# Substitutions in a minibinder against a phage coil-containing protein

The target was a coil-containing protein from an unclassified Caudoviricetes virus, and the starting design was a helical minibinder of 91 residues.

Target sequence: MNKEITPEQASKQLYNLLAEKAGIEKQVDRISEVKEAMAYDELRNDQSKTKCKIDVVNTVNLGRSFDIEYEMVSIAMDAMLEKHAARLDEINDTLLFMVKLIK

Starting design: SEEERNASPEQRAIYARIRALQDELDRLVVDEKDPMKIDFDRADRIIDEIVDLKHQVQPPNGKPNKKQSSKDRLKAVLRKKRERARQRAAQ

Predicted structure:
Amino acid sequence: MNKEITPEQASKQLYNLLAEKAGIEKQVDRISEVKEAMAYDELRNDQSKTKCKIDVVNTVNLGRSFDIEYEMVSIAMDAMLEKHAARLDEINDTLLFMVKLIK
Amino acid sequence: SEEERNASPEQRAIYARIRALQDELDRLVVDEKDPMKIDFDRADRIIDEIVDLKHQVQPPNGKPNKKQSSKDRLKAVLRKKRERARQRAAQ
């Protein structure tokens, strides 16, 4: 049984978790907006001209950009959403545990 | 568009109905900023009607229809939007 965290440590951990949760929720909203816009464009336009690209930049500023099809973007966005959902579950479980400890 | 300019009078009327339905869908889903106010059931029906009308002016080519897949994707996205809105309202 892990036991003692100071009020200061608990407050810092709580703040950091809530900030991470908010950031993840913002990213989920951004991904969901893109998926909605692309699905809407596909329904509305018989010959959608939407272009998708992936940019990769490393620490030595070597950047490469690749054209990518919507189907591959959809797979990537679904994987990102799944990863975010799993992390949100972890955060929510930890927040629930911390609330019980503080009491 | 080129297809619409070359269309018969009957097909032009169908294109006009598609545009009217797309404008209504914009008002229901795109312009409404409160997801709890979105009439999702009506949006589903409008999406179905748009695809049906498009099939009437563009005969199928015997392969999986891109418009059917786009319909399914948009409906799935809207279902998730509805679910998230309900969860946030319950909090």

All structures and binding effects here were predicted, not measured, and could be mistaken.

The binder sat along a helical stretch of the target. From its second helix, Leu25 and Val30 lay against target Tyr40, Gln22 rested on target Arg44, and Asp26 bonded to both. From its third, Ile47 and Lys54 met target Leu43. Its fourth helix ran alongside, with Ser70, Leu74 and Val77 covering the target between Lys35 and Leu43, while Lys67, Arg73, Lys81 and Arg88 formed salt bridges to target Asp46, Glu42, Glu36 and Asp29, respectively.

## Design 1: I47L

When I47L was made, predicted binding went down sharply from the start. Ile47, in the binder's third helix, had packed against target Leu43, and the variant gave no reliable bound structure. Leucine differs only in its branching, and the contacts did not explain so large a loss.

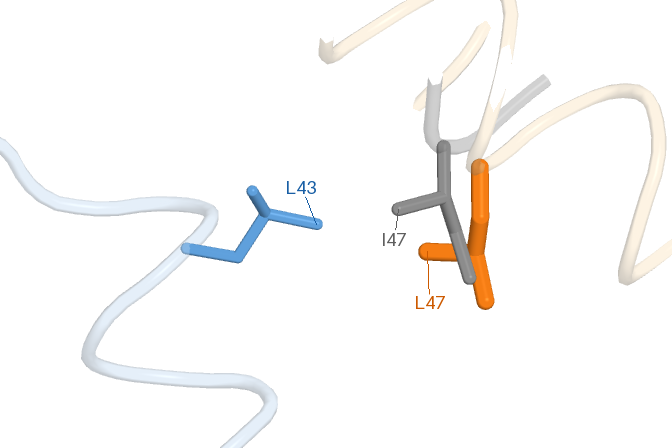
I47L is overlaid on the earlier design's pose near target Leu43, with the old side chain gray, the new one orange and target residues blue. Here and below, any dashes link polar atoms that lie close in one sampled model; the text follows the consensus of the predictions, so the two can differ.

## Design 2: K67T, S70K and R88I

Annotation for K67T, S70K and R88I together: predicted to reduce affinity. The complex could not be modelled with confidence. The substitutions removed the fourth-helix charges that had paired with target Asp46 and Asp29, and put a long lysine where serine had fitted against target Glu42 and Leu43. Any of these could have been responsible.

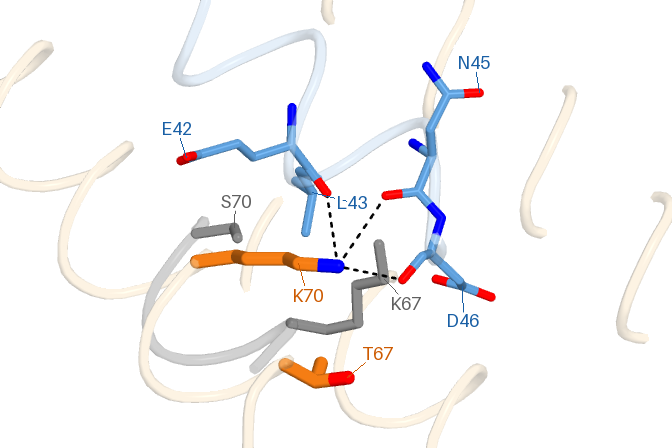
S70K and K67T are shown with target Glu42, Leu43, Asn45 and Asp46.

## Design 3: Q22K, R73F and L74Q

Once Q22K, R73F and L74Q were made, the binder was expected to grip far more loosely than the starting design. No dependable pose emerged. Lysine brought a positive charge near target Arg44, phenylalanine could not keep the salt bridge to target Glu42, and polar glutamine replaced a leucine nestled against target Ala39, Tyr40 and Leu43. Their effects could not be separated.

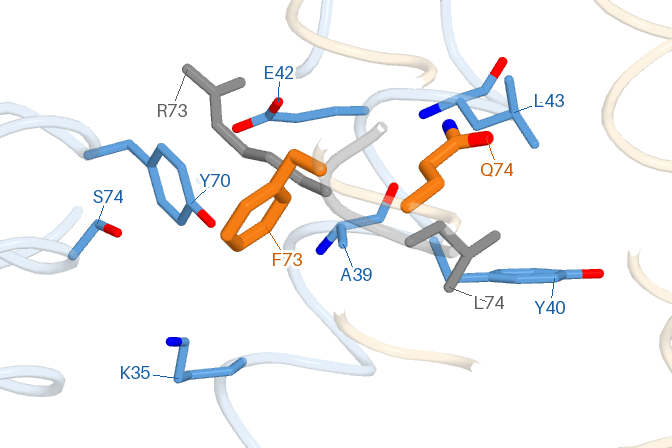
L74Q and R73F are overlaid on the earlier pose, near target Ala39, Tyr40, Glu42 and Leu43.

## Design 4: V77Y

Assessed V77Y; the binder was predicted to underperform the starting design by a wide margin. Val77 had sat against target Lys35 and Glu36, and the variant found no convincing placement. A ring was probably too bulky where the fourth helix ran so close to the target.

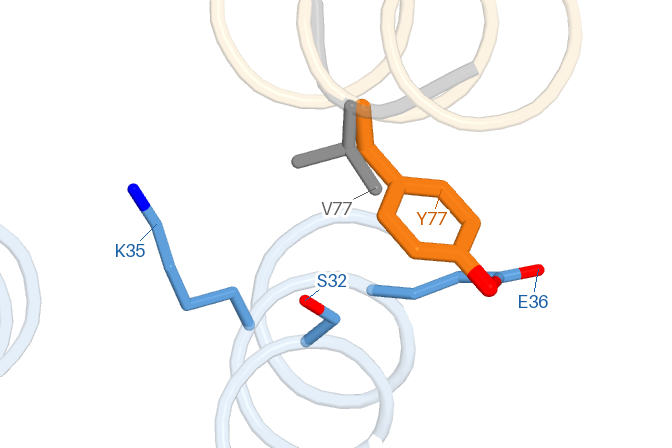
V77Y is overlaid on the earlier pose beside target Ser32, Lys35 and Glu36.

## Design 5: F40Y

Within the binder, F40Y increased predicted affinity. Neither ring at this third-helix position made lasting contact with the target, although the backbone of binder Asp26 gained a hydrogen bond to the target's own Tyr40. Any benefit of the added hydroxyl was presumably indirect. This became the best design so far, and F40Y was carried forward.

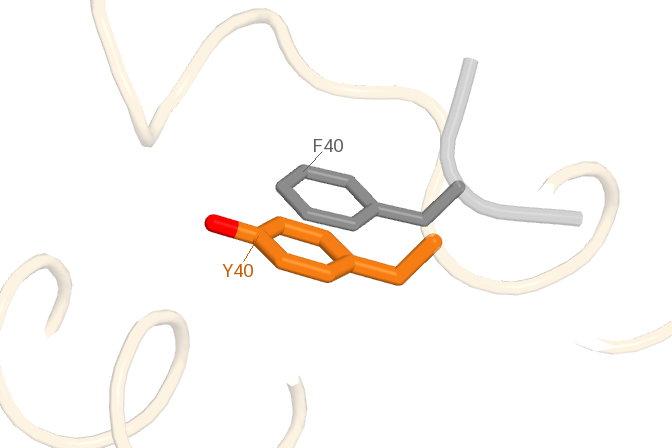
F40Y is shown with no target residue close enough to be drawn.

## Design 6: K81R

The computed effect of K81R on binding was negative relative to the best design so far. Binder Lys81 had both packed against target Glu36 and formed a salt bridge with it; arginine kept only the bridge. With the charge unchanged, its broader tip may have fitted less well. Lysine was retained.

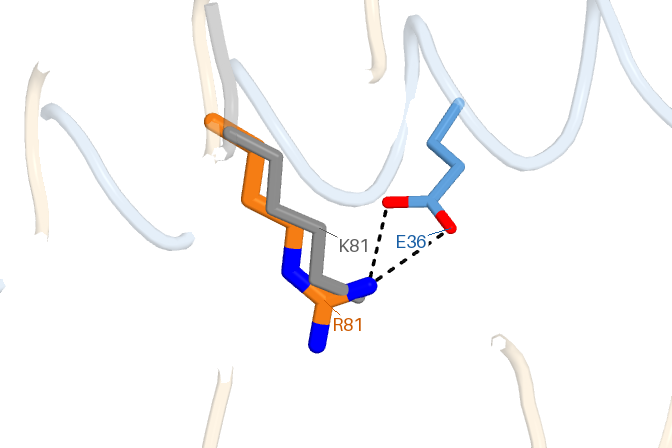
K81R is shown with target Glu36.

## Design 7: Q22F

With Q22F made, predicted binding went up. In the best design so far, binder Gln22 had only grazed target Tyr40 and Arg44. Phenylalanine packed against both and against target Leu43, and its backbone hydrogen-bonded to Tyr40.

The ring probably covered a nonpolar patch that glutamine had left largely unused. That apparently outweighed the loss of binder Asp26's backbone bond, of Leu74's packing on target Leu43 and of Lys81's packing on target Glu36. Q22F was kept alongside F40Y.

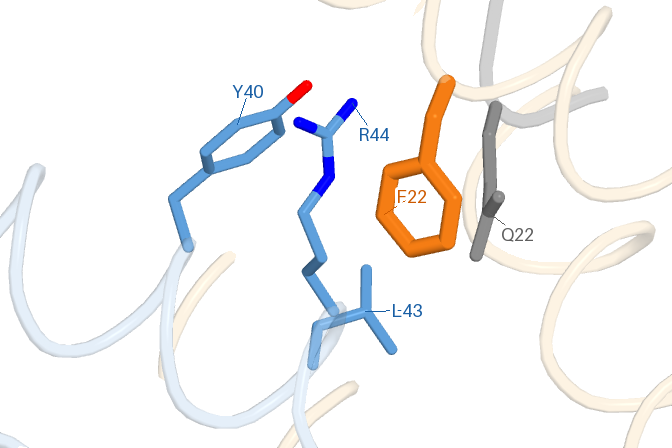
Q22F is shown with target Tyr40, Leu43 and Arg44.

## Design 8: S70R, L78K and R84F

Annotation for S70R, L78K and R84F: predicted to reduce affinity greatly. No trustworthy complex was obtained. Binder Ser70 had packed against target Glu42 and Leu43, Leu78 had brushed target Glu36, and Arg84 had lain on target Val28 while hydrogen-bonding to Ser32. Crowding at position 70 and loss of that bond were both plausible causes, but neither was isolated.

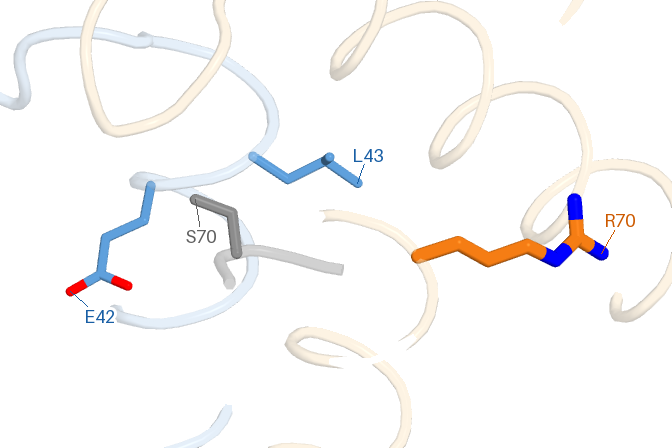
S70R is overlaid on the earlier pose next to target Glu42 and Leu43.

## Design 9: D31N, I47L and S70A

Once D31N, I47L and S70A were made, the binder was expected to grip more tightly than the best design so far. Position 31 made no persistent target contact before or after, and Leu47 only skimmed target Leu43. Ala70 preserved serine's packing on target Glu42 and Leu43, while nearby binder Lys67 gained hydrogen bonds to their backbones and packing on Leu43. Binder Phe22's backbone bond, Lys54's salt bridge to target Asp46 and Arg88's bond to the backbone of target Glu25 were lost.

Small, helix-favoring alanine may have helped the fourth helix settle, but no single substitution could be credited. I47L, so costly alone in the starting design, was tolerated in this setting. All three were carried forward.

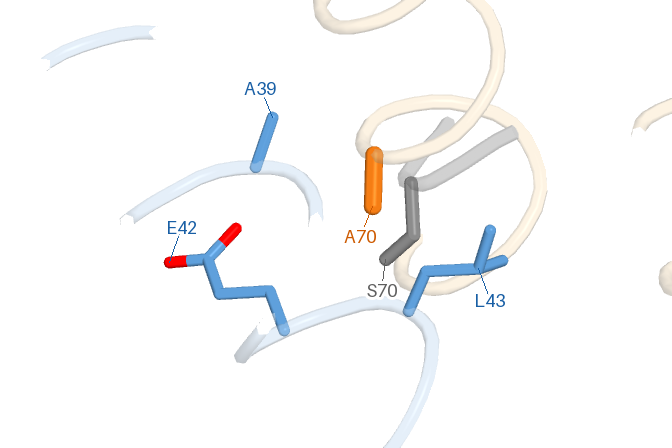
S70A is shown with target Ala39, Glu42 and Leu43.

## Design 10: R88M

Assessed R88M; in the prediction, the binder underperformed the best design so far. Arg88 had packed on target Glu25 and formed a salt bridge with target Asp29, whereas uncharged methionine held neither. Binder Gln91 also lost its hydrogen bond to target Lys21. New salt bridges, from binder Arg84 to Asp29 and binder Asp23 to target Arg44, did not compensate, suggesting that Arg88 anchored this end of the helix.

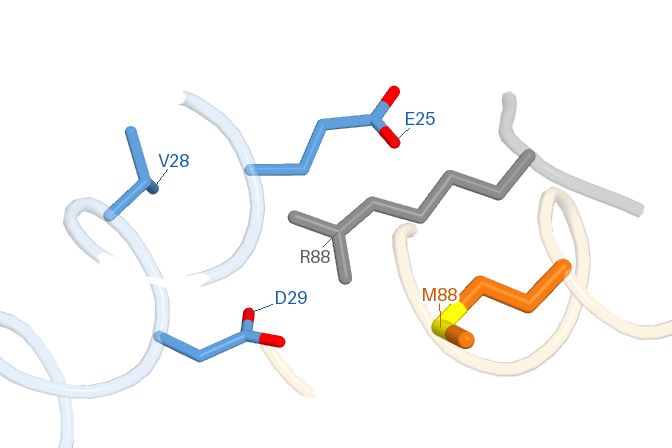
R88M is shown with target Glu25, Val28 and Asp29.

## Design 11: F22Y, D23S and V77F

Within the binder, F22Y, D23S and V77F together greatly decreased predicted affinity. The pose was too uncertain to read. Phe22 had covered target Tyr40, Leu43 and Arg44, Asp23 had hardly reached Arg44, and Val77 had packed on target Lys35 and Glu36. Given the V77Y result, the ring at position 77 was the likeliest cause, though it was not tested alone.

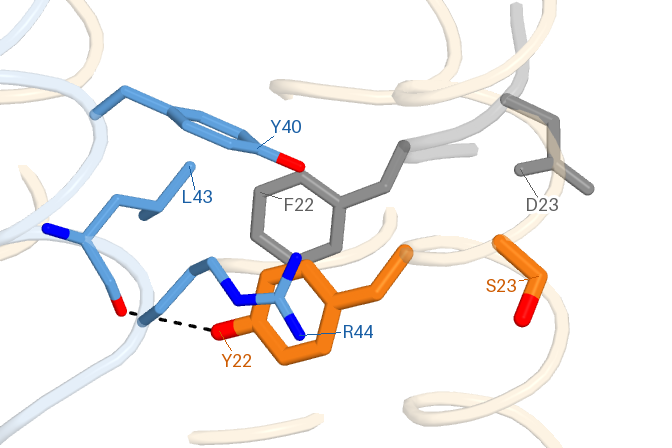
F22Y and D23S are shown with target Tyr40, Leu43 and Arg44.

## Design 12: A70N

The modelled effect of A70N on binding was strongly negative. Asparagine still packed on target Glu42 and Leu43 and added a hydrogen bond to the Glu42 backbone. Binder Phe22's backbone bond and Lys54's salt bridge also returned. However, binder Lys67 lost its bonds to the backbones of Glu42 and Leu43, and binder Ile50 came off Leu43. The larger side chain seemed to disturb a close fit.

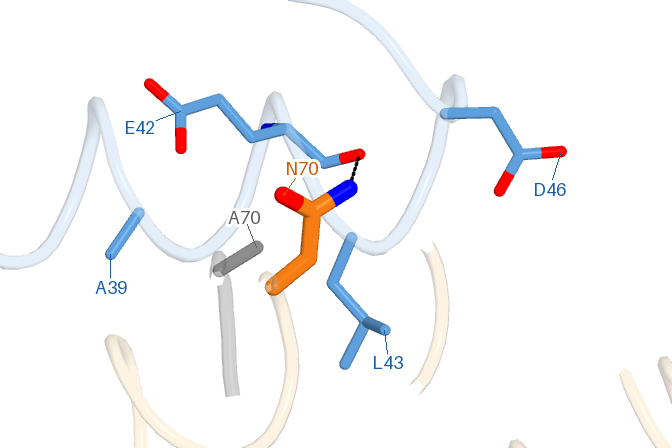
A70N is shown with target Ala39, Glu42, Leu43 and Asp46.

## Design 13: V77H

When V77H was made, predicted binding fell steeply. Histidine packed on target Ser32 and Glu36 instead of Lys35 and Glu36, and binder Leu74 lost its contact with Glu36. Binder Arg88 regained its bond to the backbone of target Glu25, but the results again suggested that a ring fitted position 77 less well than compact valine.

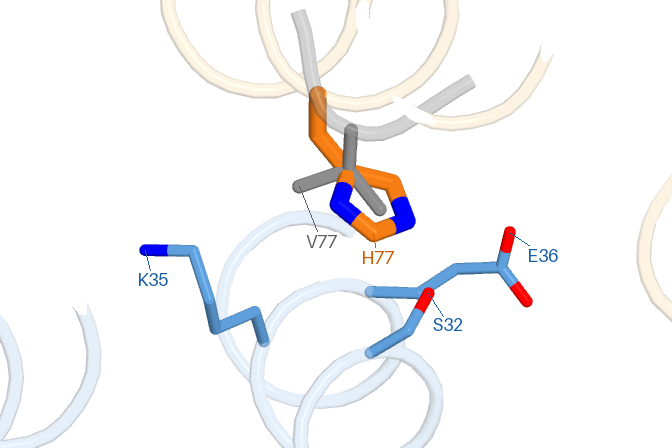
V77H is shown with target Ser32, Lys35 and Glu36.

## Design 14: R73Y

Annotation for R73Y: predicted to reduce affinity severely. Tyrosine gave up the salt bridge to target Glu42 and lay against target Lys35, Glu36 and Ala39. Binder Leu25 lost its hold on target Tyr40, while Ala70's packing and Lys67's hydrogen bond at target Leu43 disappeared. New contacts from binder Asp23 and Lys66 did not make up for this. The charge pair had probably helped keep the helix aligned.

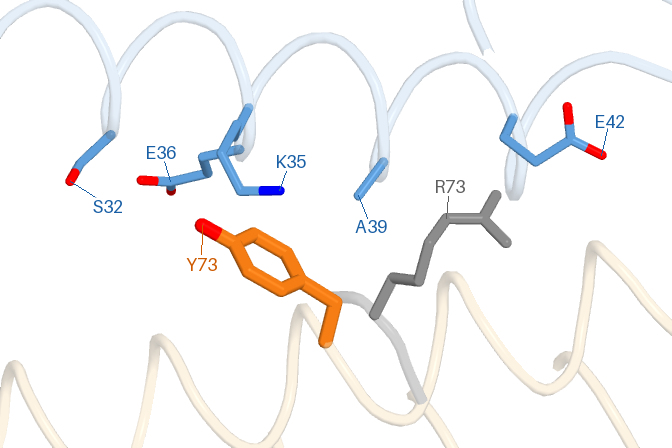
R73Y is shown with target Lys35, Glu36, Ala39 and Glu42.

## Design 15: A70R

Once A70R was made, the binder was expected to hold far more loosely than the best design so far. It could not be placed reliably on the target. Although arginine might in principle pair with target Glu42, the snug spot against Glu42 and Leu43 apparently lacked room for it, consistent with A70N.

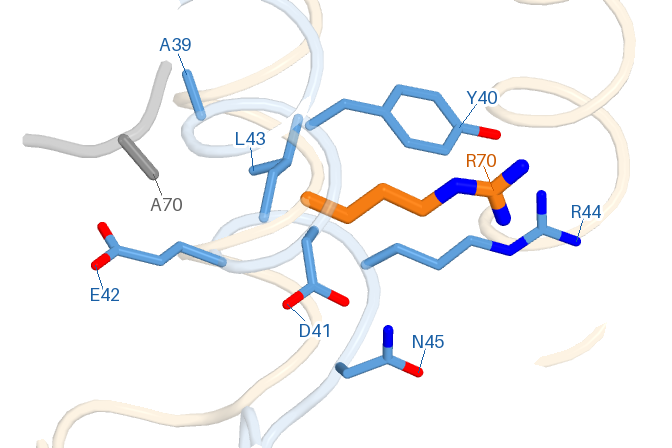
A70R is overlaid on the earlier pose beside the target stretch from Ala39 to Asn45.

## Design 16: E3Q

Assessed E3Q; the binder was predicted to perform like the best design so far. Neither glutamate nor glutamine at this first-helix position kept in contact with the target, so removing the charge seemed to matter little. The substitution was not adopted.

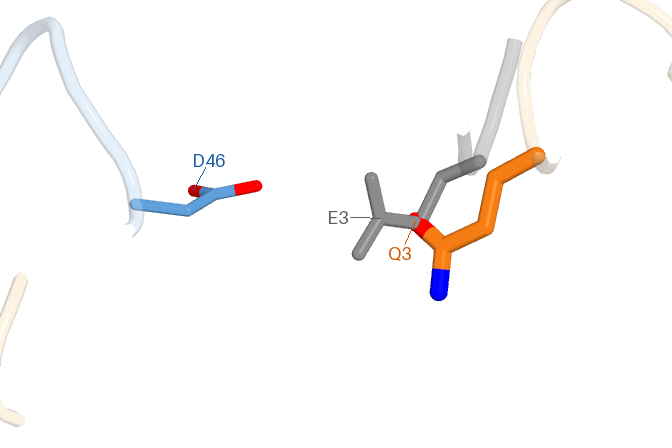
E3Q is shown with target Asp46.

## Design 17: F22Y

Within the binder, F22Y left predicted affinity about the same. Tyrosine kept the packing on target Tyr40, Leu43 and Arg44 and added a hydrogen bond to the Leu43 backbone, while binder Ile50 lost contact with Leu43. Either ring appeared to serve, which pointed to D23S or V77F as the trouble in design 11. Phenylalanine stayed.

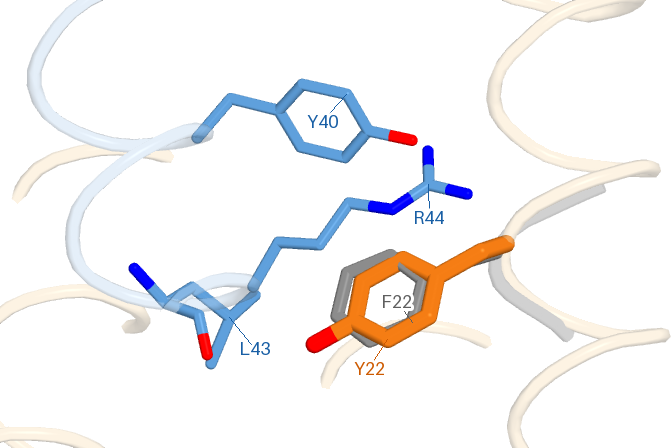
F22Y is shown with target Tyr40, Leu43 and Arg44.

## Design 18: K71N, K81N and R88Q

The computed effect of K71N, K81N and R88Q on binding was heavily negative. Position 71 only brushed target Leu43 either way. Asn81 offered target Glu36 a hydrogen bond in place of a salt bridge, and Gln88 scarcely reached target Asp29. Binder Ile50, Lys67 and Gln91 also lost contacts, while Asp23 and Arg84 gained the same bridges seen with R88M. Stripping positive charge opposite an acidic surface probably hurt, though each substitution's share was unknown.

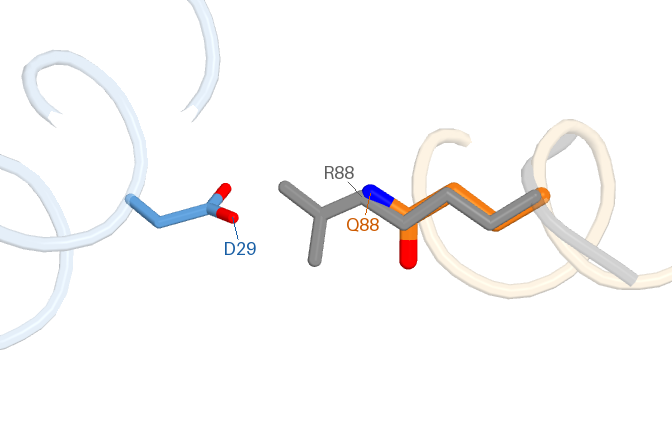
R88Q is shown near target Asp29, with the old binder laid onto the new pose.

## Design 19: L25M

With L25M made, predicted binding stayed about where it was. Methionine packed on target Tyr40 as leucine had, and binder Phe22 regained its backbone bond to that residue. Either flexible nonpolar side chain seemed adequate, and leucine was retained.

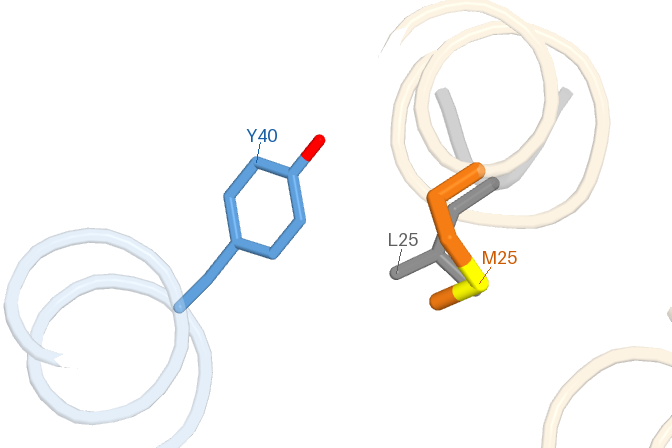
L25M is shown with target Tyr40.

## The best design overall

Design 9 was the best overall, carrying Q22F, D31N, F40Y, I47L and S70A. It was predicted to bind far better than the starting design, and its interface was modelled with confidence.

Final sequence: SEEERNASPEQRAIYARIRALFDELDRLVVNEKDPMKIDYDRADRILDEIVDLKHQVQPPNGKPNKKQSAKDRLKAVLRKKRERARQRAAQ

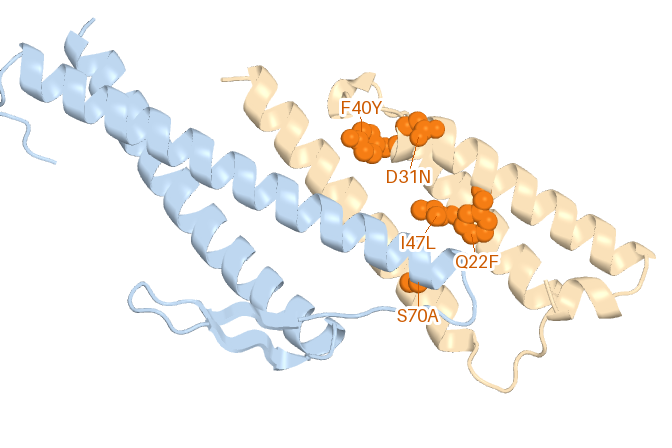
The whole final complex is shown with the target pale blue, the binder pale orange and the side chains that differ from the start as orange spheres.

## What this target wants from a binder

The predictions favored nonpolar cover over target Tyr40 and Leu43. That meant an aromatic ring at binder position 22, leucine or methionine at 25, and support from binder Val30, Ile50 and Leu74, with binder Asp26 bonding to target Tyr40 and Arg44. Tyrosine was preferred at binder position 40 despite making no steady contact.

Along the binder's fourth helix, they favored small side chains at the closest approaches: alanine or serine at 70 and valine at 77. Around these, the modelled interface relied on positive charges, with binder Lys67, Arg73, Lys81 and Arg88 meeting target Asp46, Glu42, Glu36 and Asp29. Binder Arg84 and Gln91 extended the contact to target Ser32 and Lys21.

The changes to avoid, on these predictions, were larger residues at binder position 70, rings at 77, uncharged replacements at 73 or 88, and even arginine for lysine at 81. An added hydrogen bond or salt bridge was no guarantee of better predicted binding, particularly when neighboring contacts were lost with it.